# Reading a Greasy Patch Ringed by Charge: A Minibinder Against Bacterial Polynucleotide Kinase

The target is a bacterial polynucleotide kinase, or one domain of it. The site poses a mixed chemical problem. Ile5, Trp39, Leu42, Ile44, Phe88 and Trp91 offer greasy surface, while Arg38 and Lys100 bring positive charge and Glu41 and Glu89 negative charge. The loop from Met85 to Phe88 also exposes backbone polar groups. A binder has to cover the grease and still answer the charges.

Both the structures and the outcomes below are computed from models of the two proteins together; nothing here is measured.

Target sequence: MDGWIGVDLDGTLAHLGGYKGMDFIGSPITVMVNRVKRWLELGIRVKILTARVADDPDGHNKKVIEAYLKQHVGQVLEITCQKDMNMFELWDDRCVQVVKNTGLRVGEERRIHTREAAAR

Starting binder, 70 residues: RKRKLSKEEKKYIFREFFRLVSQIRNNPDDDDSREQRRAVLRQFLQYAEQVDDDDGEFDFMNRLARRALQ

This is the structural model for those sequences.
């Protein structure tokens, strides 16, 4: 069984300046592309997790992304719009990390303690 | 001085680490199995501290291990 790292496309792997249709993907973000390449060299499974394939019955958007990956990463990766039980980690510019089992975002525990101390 | 690992040693370690984390996520823990897997995760963290990781290749493994031990 193989776990995988999920990587968002627009804004994470590729520059996002504004919506220009499903045939356009921005230039590669070099730091993130190189990070993905290093993971792949170590045998780590990486999937592109993107909304672009959520409504893609003909597979056209997937083919556009596959060509982009071949050009900029050097190989085609799995592409999905769904998590599964084997996603170990997500890289996405639009996420807020929460501390496990707390409902608090990273760092929020410290601010709560500071407010409680001040209220005394 | 920290050790430097070969590329093949890194691949083996990452493959075994992913197998372990997958078992933790996919199987209900009984008391003995849970403690065995947590002990192995702690060993991975101790081992990662001894490795020359200037490129940050072990960062992902360390994050996963720490989250699994919470």
């Amino acid at each position: 069984m193989d776990g995988w790292i999920g990587v968002d496309l627009d804004g994470t792997l590729a520059h996002l300046g504004g919506y220009k249709g499903m045939d356009f993907i921005g230039s590669p973000i070099t730091v993130m592309v190189n990070r993905v390449k290093r993971w792949l060299e170590l045998g780590i499974r990486v999937k592109i997790l993107t909304a672009r394939v959520a409504d893609d019955p003909d597979g056209h958007n997937k083919k556009v992304i596959e060509a982009y990956l071949k050009q900029h990463v050097g190989q085609v990766l799995e592409i999905t719009c769904q998590k599964d039980m084997n996603m170990f980690e997500l890289w996405d510019d639009r996420c807020v990390q929460v501390v496990k089992n707390t409902g608090l975002r990273v760092g929020e525990e410290r601010r709560i303690h500071t407010r409680e101390a001040a209220a005394r | 001085r920290k050790r430097k690992l070969s590329k093949e040693e890194k691949k083996y370690i990452f493959r075994e680490f992913f197998r372990l984390v997958s078992q933790i996520r996919n199987n209900p823990d009984d008391d003995d199995s849970r403690e065995q897997r947590r002990a192995v995760l702690r060993q991975f963290l101790q081992y990662a501290e001894q490795v020359d990781d200037d490129d940050g290749e072990f960062d992902f493994m360390n994050r996963l291990a720490r989250r699994a031990l919470q």

Each trial changes the current lead, which at first is the starting binder. Its predicted placement on the target is too uncertain to assign contacts.

## Trial 1: Lys11 and Arg63

Q: Two swaps come together: asparagine in place of Lys11 on helix 1, and methionine in place of Arg63 on helix 3. Both remove a positive charge, and neither old residue has a dependable contact. What happens?

A: The pair is predicted to impair binding, so the current lead stays. The new model is no more certain about placement, so contacts cannot explain the loss or divide it between the swaps.

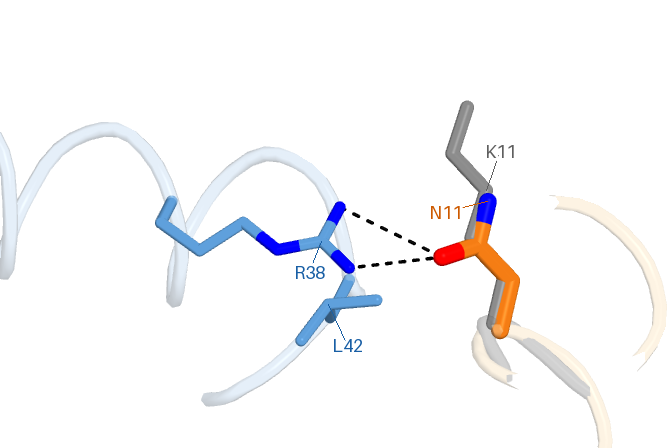
Asparagine in place of Lys11, near target residues Arg38 and Leu42, with the old side chain gray, the new one orange, the target's residues blue, and the old binder laid onto the new pose. In every panel, a dashed line is a polar contact in that particular model; only those that persist from model to model count as bonds in the text.

## Trial 2: Arg67

Q: Aspartate in place of Arg67, on helix 3, reverses a charge. The old residue's partners are unknown. Does the reversal matter?

A: Hardly any change is predicted, and the lead stays. With no reliable pose before or after, this says little about what position 67 would do in a settled interface.

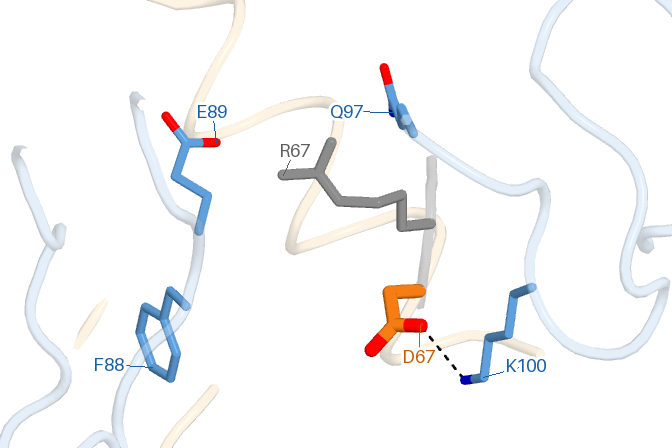
Aspartate in place of Arg67, with target residues Phe88, Glu89, Gln97 and Lys100.

## Trial 3: Lys10 and Asp55

Q: Arginine in place of Lys10 on helix 1 joins glutamate in place of Asp55 in the loop before helix 3. Each swap keeps its charge, and neither old residue has an assignable contact. Is there an effect?

A: Binding is expected to stay about the same, and the lead is unchanged. Conserved charge may be why, though the contacts remain too uncertain to show it.

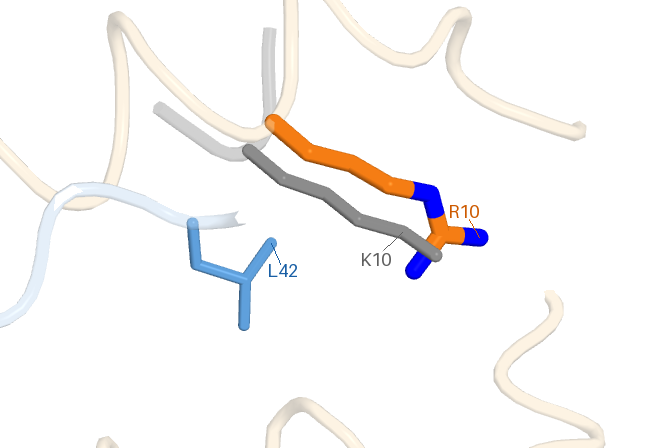
Arginine in place of Lys10, with target residue Leu42.

## Trial 4: Glu57

Q: Glutamine in place of Glu57, in the same loop, removes a negative charge but keeps a similar size. The old contacts are again unclear. What follows?

A: The prediction barely moves, and the lead stays. No trustworthy contact appears that would explain the result.

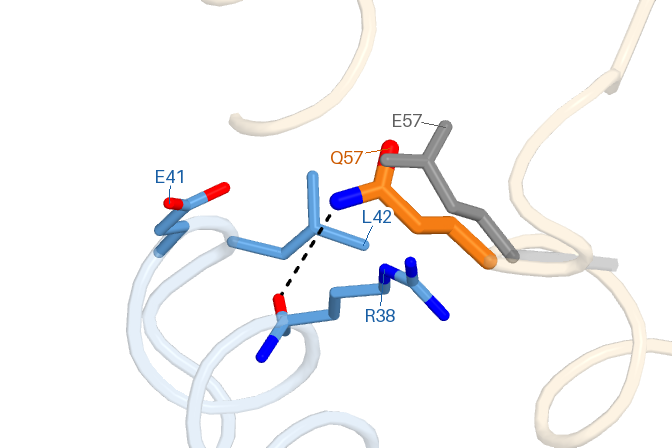
Glutamine in place of Glu57, with target residues Arg38, Glu41 and Leu42.

## Trial 5: Phe18 and Arg25

Q: Both swaps fall on helix 1: histidine in place of Phe18 and lysine in place of Arg25. One trades a greasy ring for a more polar one; the other keeps a positive charge. Neither old residue can be placed against the target. Which way does it go?

A: Neither way to any real extent: the outcome is predicted to be level, and the lead stays. Placement is still unsettled, so this does not show that either residue is dispensable.

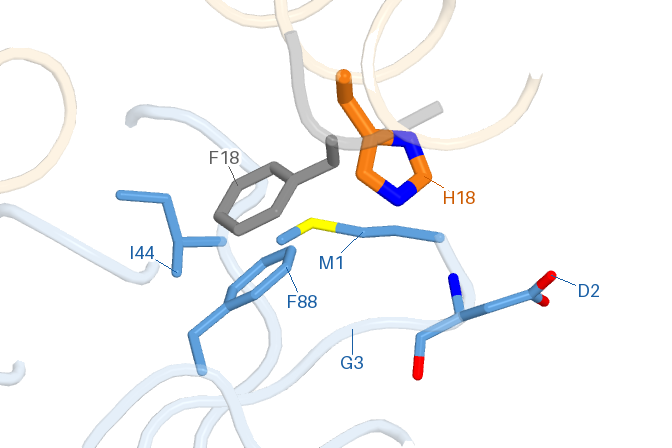
Histidine in place of Phe18, with target residues Met1, Asp2, Gly3, Ile44 and Phe88.

## Trial 6: Asn26 and Glu57

Q: Alanine in place of Asn26, on helix 1, is paired with lysine in place of Glu57, in the loop. The second swap reverses a charge. The old contacts are unknown. What is the effect?

A: The pair is expected to hurt binding, and the lead stays. No dependable contacts emerge, so the loss cannot be assigned to either swap.

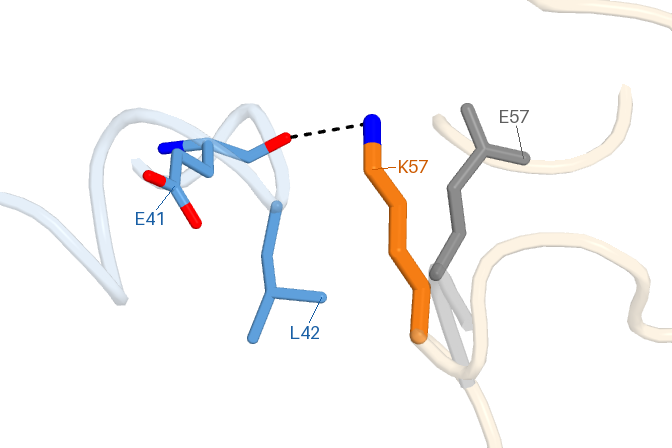
Lysine in place of Glu57, with target residues Glu41 and Leu42 and the old binder laid onto the new pose.

## Trial 7: Arg25 and Arg67

Q: Phenylalanine in place of Arg25 on helix 1 comes with histidine in place of Arg67 on helix 3. Two arginines give way to rings, and neither has a known partner. Does the site reward this?

A: No: a predicted loss, and the lead stays. Reduced positive charge may contribute, but the uncertain pose leaves that untested.

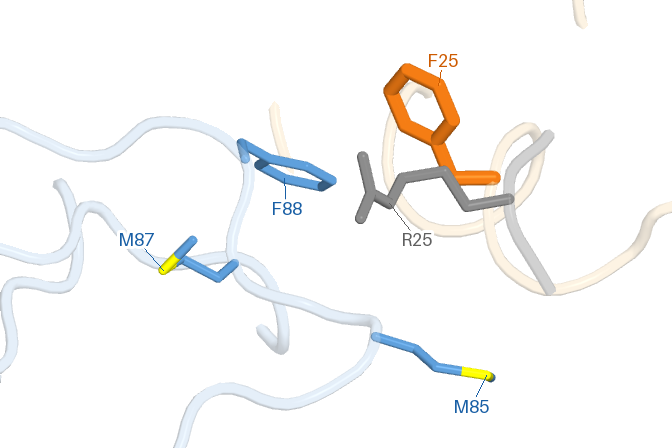
Phenylalanine in place of Arg25, with target residues Met85, Met87 and Phe88.

## Trial 8: Asp55 and Glu57

Q: Two loop swaps arrive together: glutamate in place of Asp55 and lysine in place of Glu57. The old contacts cannot be assigned. What is the result?

A: The combination is predicted to impair binding, and the lead stays. Lysine at 57 has now accompanied two losses, while glutamate at 55 was neutral beside a different partner. That casts suspicion on the lysine without isolating it.

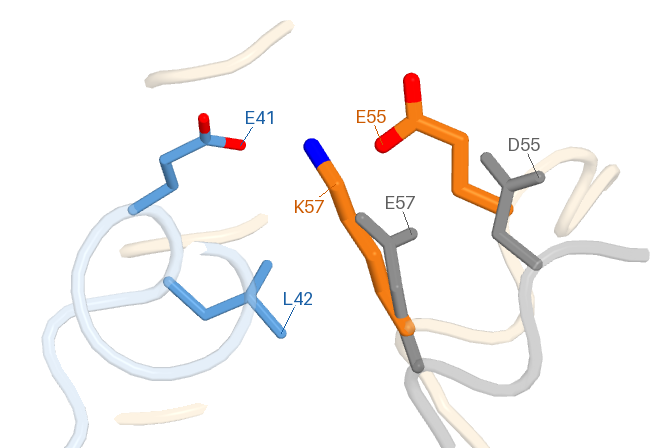
Lysine in place of Glu57 and glutamate in place of Asp55, with target residues Glu41 and Leu42.

## Trial 9: Phe60

Q: Leucine in place of Phe60, on helix 3, exchanges a bulky ring for a smaller greasy side chain. Where Phe60 sits on the target is not known. What does the change do?

A: It brings a large predicted gain and becomes the current lead. The binder now has a confident placement, with Leu60 resting against the target's Ile5 and Trp39. Perhaps the smaller side chain fits this greasy surface better.

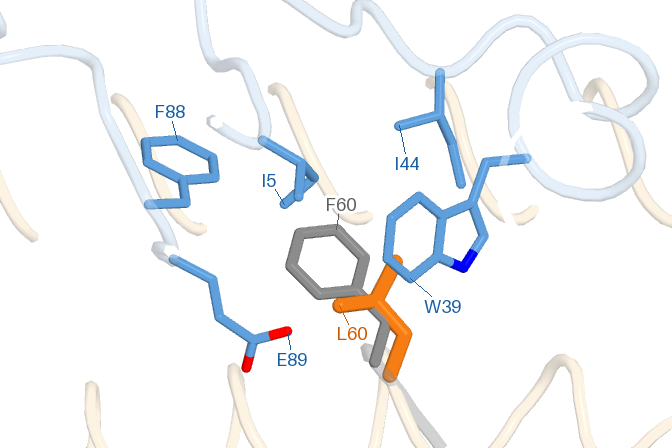
Leucine in place of Phe60, with target residues Ile5, Trp39, Ile44, Phe88 and Glu89.

## Trial 10: Arg25 and Leu64

Q: In the lead, the Arg25 side chain hydrogen-bonds to the backbone of the target's Met85 and Met87 and lies along Phe88. Leu64, on helix 3, also meets Phe88. The swaps are histidine in place of Arg25 and phenylalanine in place of Leu64. Can the interface absorb them?

A: A large loss is predicted, and the lead stays. The confident placement disappears, taking the contacts of both residues with it. Histidine is shorter than arginine and may not replace its loop contacts, but the larger residue at 64 could share the blame.

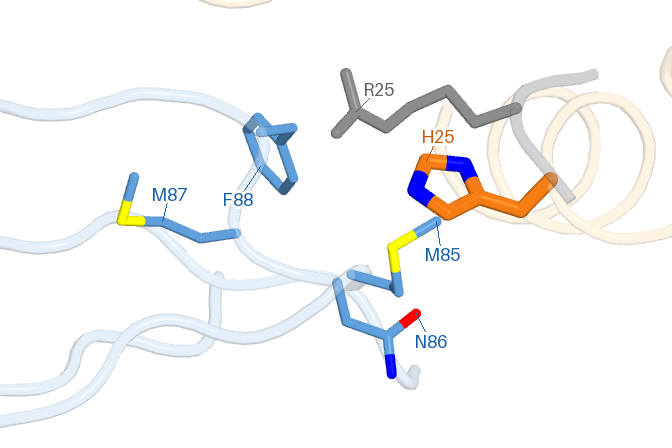
Histidine in place of Arg25, with target residues Met85, Asn86, Met87 and Phe88.

## Trial 11: Lys10 and Arg63

Q: Lys10 lies against the target's Leu42, and Arg63 forms a salt bridge with its Glu89. Now glutamate in place of Lys10 joins methionine in place of Arg63. What becomes of the complex?

A: Binding is expected to be much worse, so the lead stays, and the reliable pose is gone. Methionine has no charge to pair with Glu89, a likely part of the cost, although the charge reversal at 10 is not separated from it.

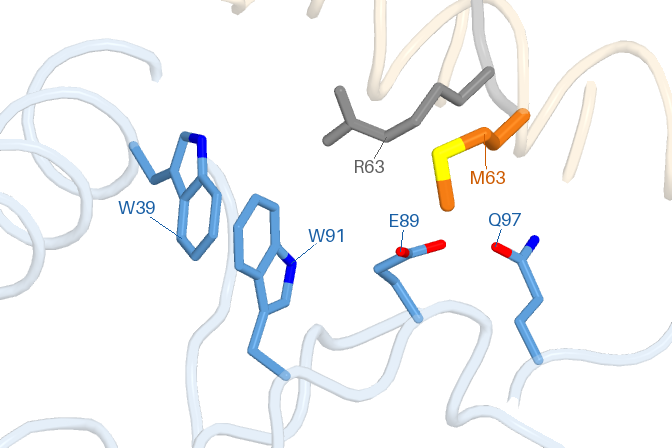
Methionine in place of Arg63, with target residues Trp39, Glu89, Trp91 and Gln97.

## Trial 12: Glu57 and Leu64

Q: Glu57 touches the target's Leu42 from the loop, and Leu64 touches Phe88 from helix 3. The swaps are aspartate in place of Glu57 and valine in place of Leu64. Each is a modest trim. Does either contact suffer?

A: Neither does. The pair is predicted to improve binding and becomes the current lead. Asp57 keeps Leu42 and adds a salt bridge with Arg38, while Val64 still meets Phe88. Leu60 also gains Ile44, Phe88 and Glu89, though Phe18 loses Gly3 and Ile5, and Val21 loses Phe88. The new charge pairing probably helps, but the swaps were not tested apart.

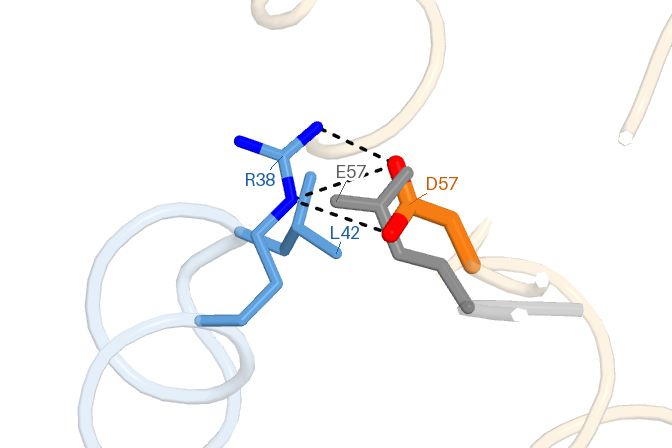
Aspartate in place of Glu57, with target residues Arg38 and Leu42.

## Trial 13: Lys11 and Asp57

Q: Lys11 rests on the target's Leu42; Asp57 meets Leu42 too and pairs with Arg38. Consider glutamate in place of Lys11 with phenylalanine in place of Asp57. How does the lead respond?

A: Poorly: a large predicted loss, with no dependable pose remaining. The lead stays. Phenylalanine cannot form a salt bridge with Arg38, which may account for part of the damage; the share due to glutamate at 11 is unknown.

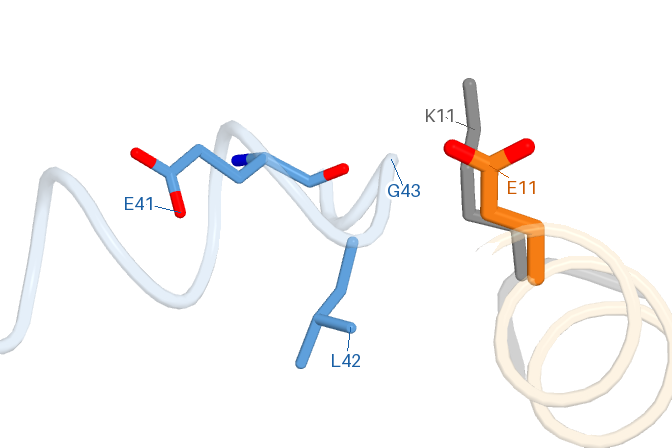
Glutamate in place of Lys11, with target residues Glu41, Leu42 and Gly43.

## Trial 14: Arg25 and Leu60

Q: Arg25 hydrogen-bonds through its side chain to the backbone of the target's Met87 and lies along Phe88. Leu60 covers Ile5, Trp39, Ile44, Phe88 and Glu89. The swaps are glutamine in place of Arg25 and alanine in place of Leu60. What is lost?

A: The double swap is predicted to impair binding, and the lead stays. Gln25 keeps Phe88 but not the hydrogen bond. Ala60 only grazes Ile5, Trp39, Ile44 and Glu89, as expected of so small a side chain. Val21 regains Phe88, which does not make up the difference.

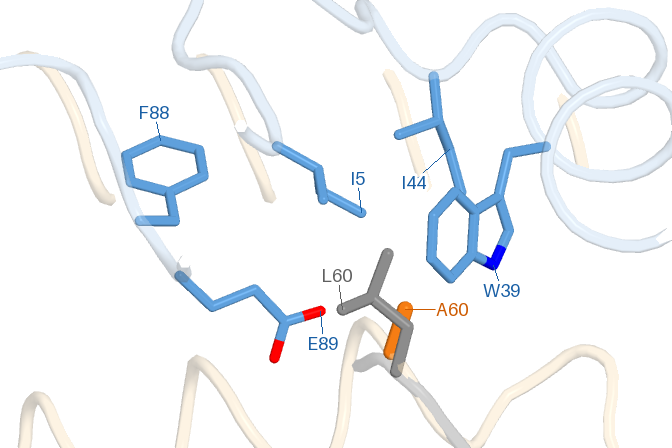
Alanine in place of Leu60, with target residues Ile5, Trp39, Ile44, Phe88 and Glu89.

## Trial 15: Phe18

Q: Phe18, on helix 1, lies against the target's Met1, Ile44 and Phe88. Leucine in place of Phe18 keeps the grease but drops the ring. Is grease enough?

A: Not here: the swap is expected to hurt, and the lead stays. Leu18 holds Met1 and Phe88 but loses Ile44. Elsewhere, Arg25 loses Phe88, and Leu60 loses Trp39 and Glu89. The smaller, non-aromatic side chain probably covers less of the patch.

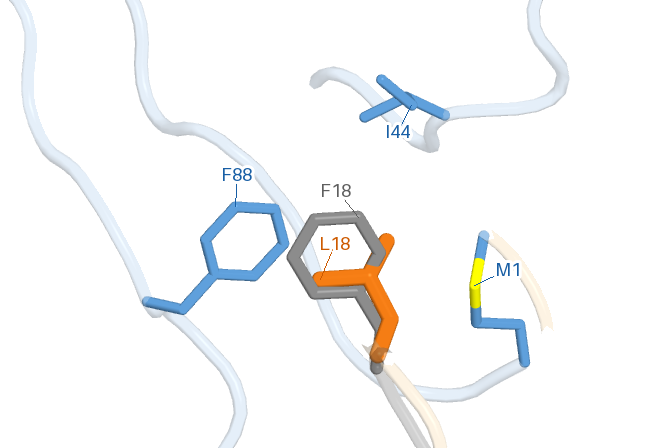
Leucine in place of Phe18, with target residues Met1, Ile44 and Phe88.

## Trial 16: Phe14 and Ala68

Q: Phe14, on helix 1, covers the target's Leu42 and Ile44, while Ala68, on helix 3, makes only slight contact with Lys100. Threonine in place of Phe14 is combined with leucine in place of Ala68. What follows?

A: A predicted loss, and the lead stays. Thr14 still reaches Leu42 and Ile44, and Leu68 gains nothing firmer at Lys100. Contacts vanish elsewhere: Lys10 with Leu42, Arg25 with the Met87 backbone, and Leu60 with Glu89. Threonine's smaller, more polar side chain is a plausible cause, not a proven one.

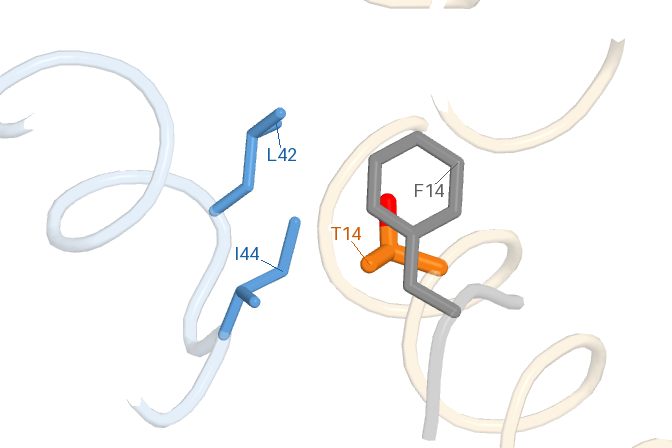
Threonine in place of Phe14, with target residues Leu42 and Ile44.

## Trial 17: Phe14 and Ser22

Q: Phe14 still covers Leu42 and Ile44, and Ser22, also on helix 1, lightly touches the target's Asp2, Gly3 and Asn86. Here alanine in place of Phe14 accompanies glutamine in place of Ser22. Does a longer polar residue at 22 compensate for a shorter one at 14?

A: It does not; binding is predicted to be far weaker, and the lead stays. Gln22 gains a hydrogen bond to Asn86, but Ala14 keeps only a faint touch on Leu42. Arg25 loses its bond to the Met87 backbone, and Asp57 its salt bridge with Arg38. Lost greasy cover at 14 is the likelier reason, though the swaps came together.

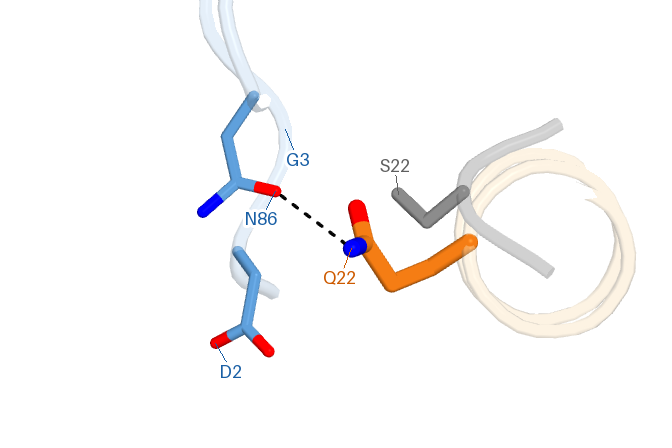
Glutamine in place of Ser22, with target residues Asp2, Gly3 and Asn86.

## Trial 18: Lys7 and Phe14

Q: Lys7, near the start of helix 1, brushes the target's Glu41 and Leu42, while Phe14 covers Leu42 and Ile44. The swaps are leucine in place of Lys7 and tyrosine in place of Phe14. Where does this lead?

A: The pair is predicted to improve binding and becomes the current lead. Tyr14 retains both contacts, perhaps because it keeps the aromatic ring. Leu7 touches Arg38, Glu41 and Leu42, all lightly. Arg25 gains a hydrogen bond to the Met85 backbone, while Leu60 loses Phe88. The gain belongs to the pair.

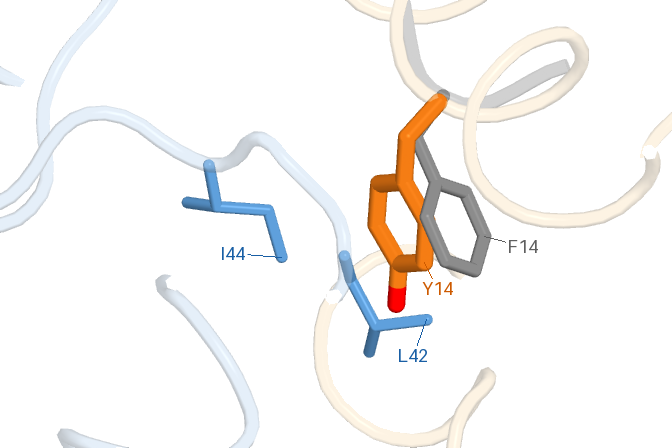
Tyrosine in place of Phe14, with target residues Leu42 and Ile44.

## Trial 19: Arg15 and Ser22

Q: Arg15, on helix 1, has no lasting contact with the target, and Ser22 only skims Gly3, Asn86 and Phe88. What if alanine in place of Arg15 and glycine in place of Ser22 strip both back?

A: Almost nothing changes in the prediction, and the lead stays. Neither new residue makes a steady contact, while Leu60 regains Phe88. Little was there to lose, which fits the flat result.

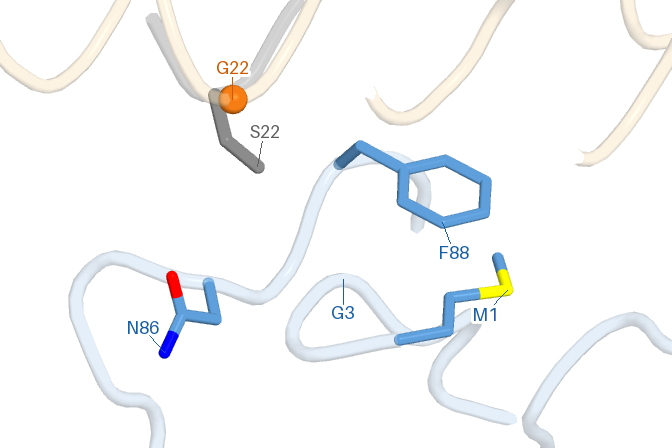
Glycine in place of Ser22, with target residues Met1, Gly3, Asn86 and Phe88.

## The overall best

The best design is the lead from Trial 18, carrying Leu7, Tyr14, Asp57, Leu60 and Val64. It is predicted to be far better than the starting binder, with a confident interface.

Final binder: RKRKLSLEEKKYIYREFFRLVSQIRNNPDDDDSREQRRAVLRQFLQYAEQVDDDDGDFDLMNRVARRALQ

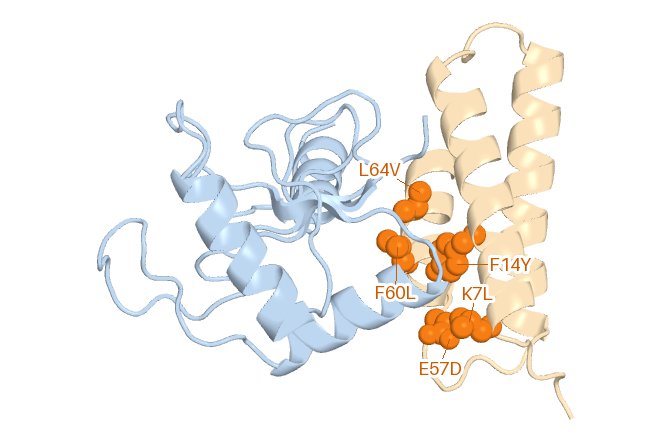
The whole final complex, with the target pale blue, the binder pale orange, and side chains that differ from the start shown as orange spheres.

## What this target wants from a binder

The predictions favor greasy cover from two helices. On helix 1, position 14 favors an aromatic residue over Leu42 and Ile44; threonine and alanine there both came with losses, each beside another swap. Position 18 favors phenylalanine against Ile44 and Phe88, since leucine alone was worse. On helix 3, position 60 favors leucine against Ile5, Trp39 and Ile44: phenylalanine was far worse, and alanine, tested with a second swap, also lost ground.

Charge should match its partner. Asp57 pairs with the target's Arg38, and Arg63 and Arg67 pair with Glu89. Lysine or phenylalanine at 57 and methionine at 63 are best avoided, although each was tested in company. Position 67 is less settled, because its swaps were tried only before a confident pose existed.

Arg25 looks valuable for reaching the Met85 and Met87 backbone while lying along Phe88. Histidine, glutamine and phenylalanine there all accompanied losses; lysine was neutral, but only in the unplaced starting binder. Lys10 and Lys11 both lie on Leu42, and glutamate at either came with a large loss, again beside another swap. Lys10 also sits close to Arg38, a like-charge blemish that remains unresolved.

Positions 15 and 22 appear tolerant of trimming, so they offer freedom more than binding strength. The broad lesson the predictions favor is to fill the greasy patch with side chains that fit, place opposite charges at its rim, and protect the contacts that hold the pose together.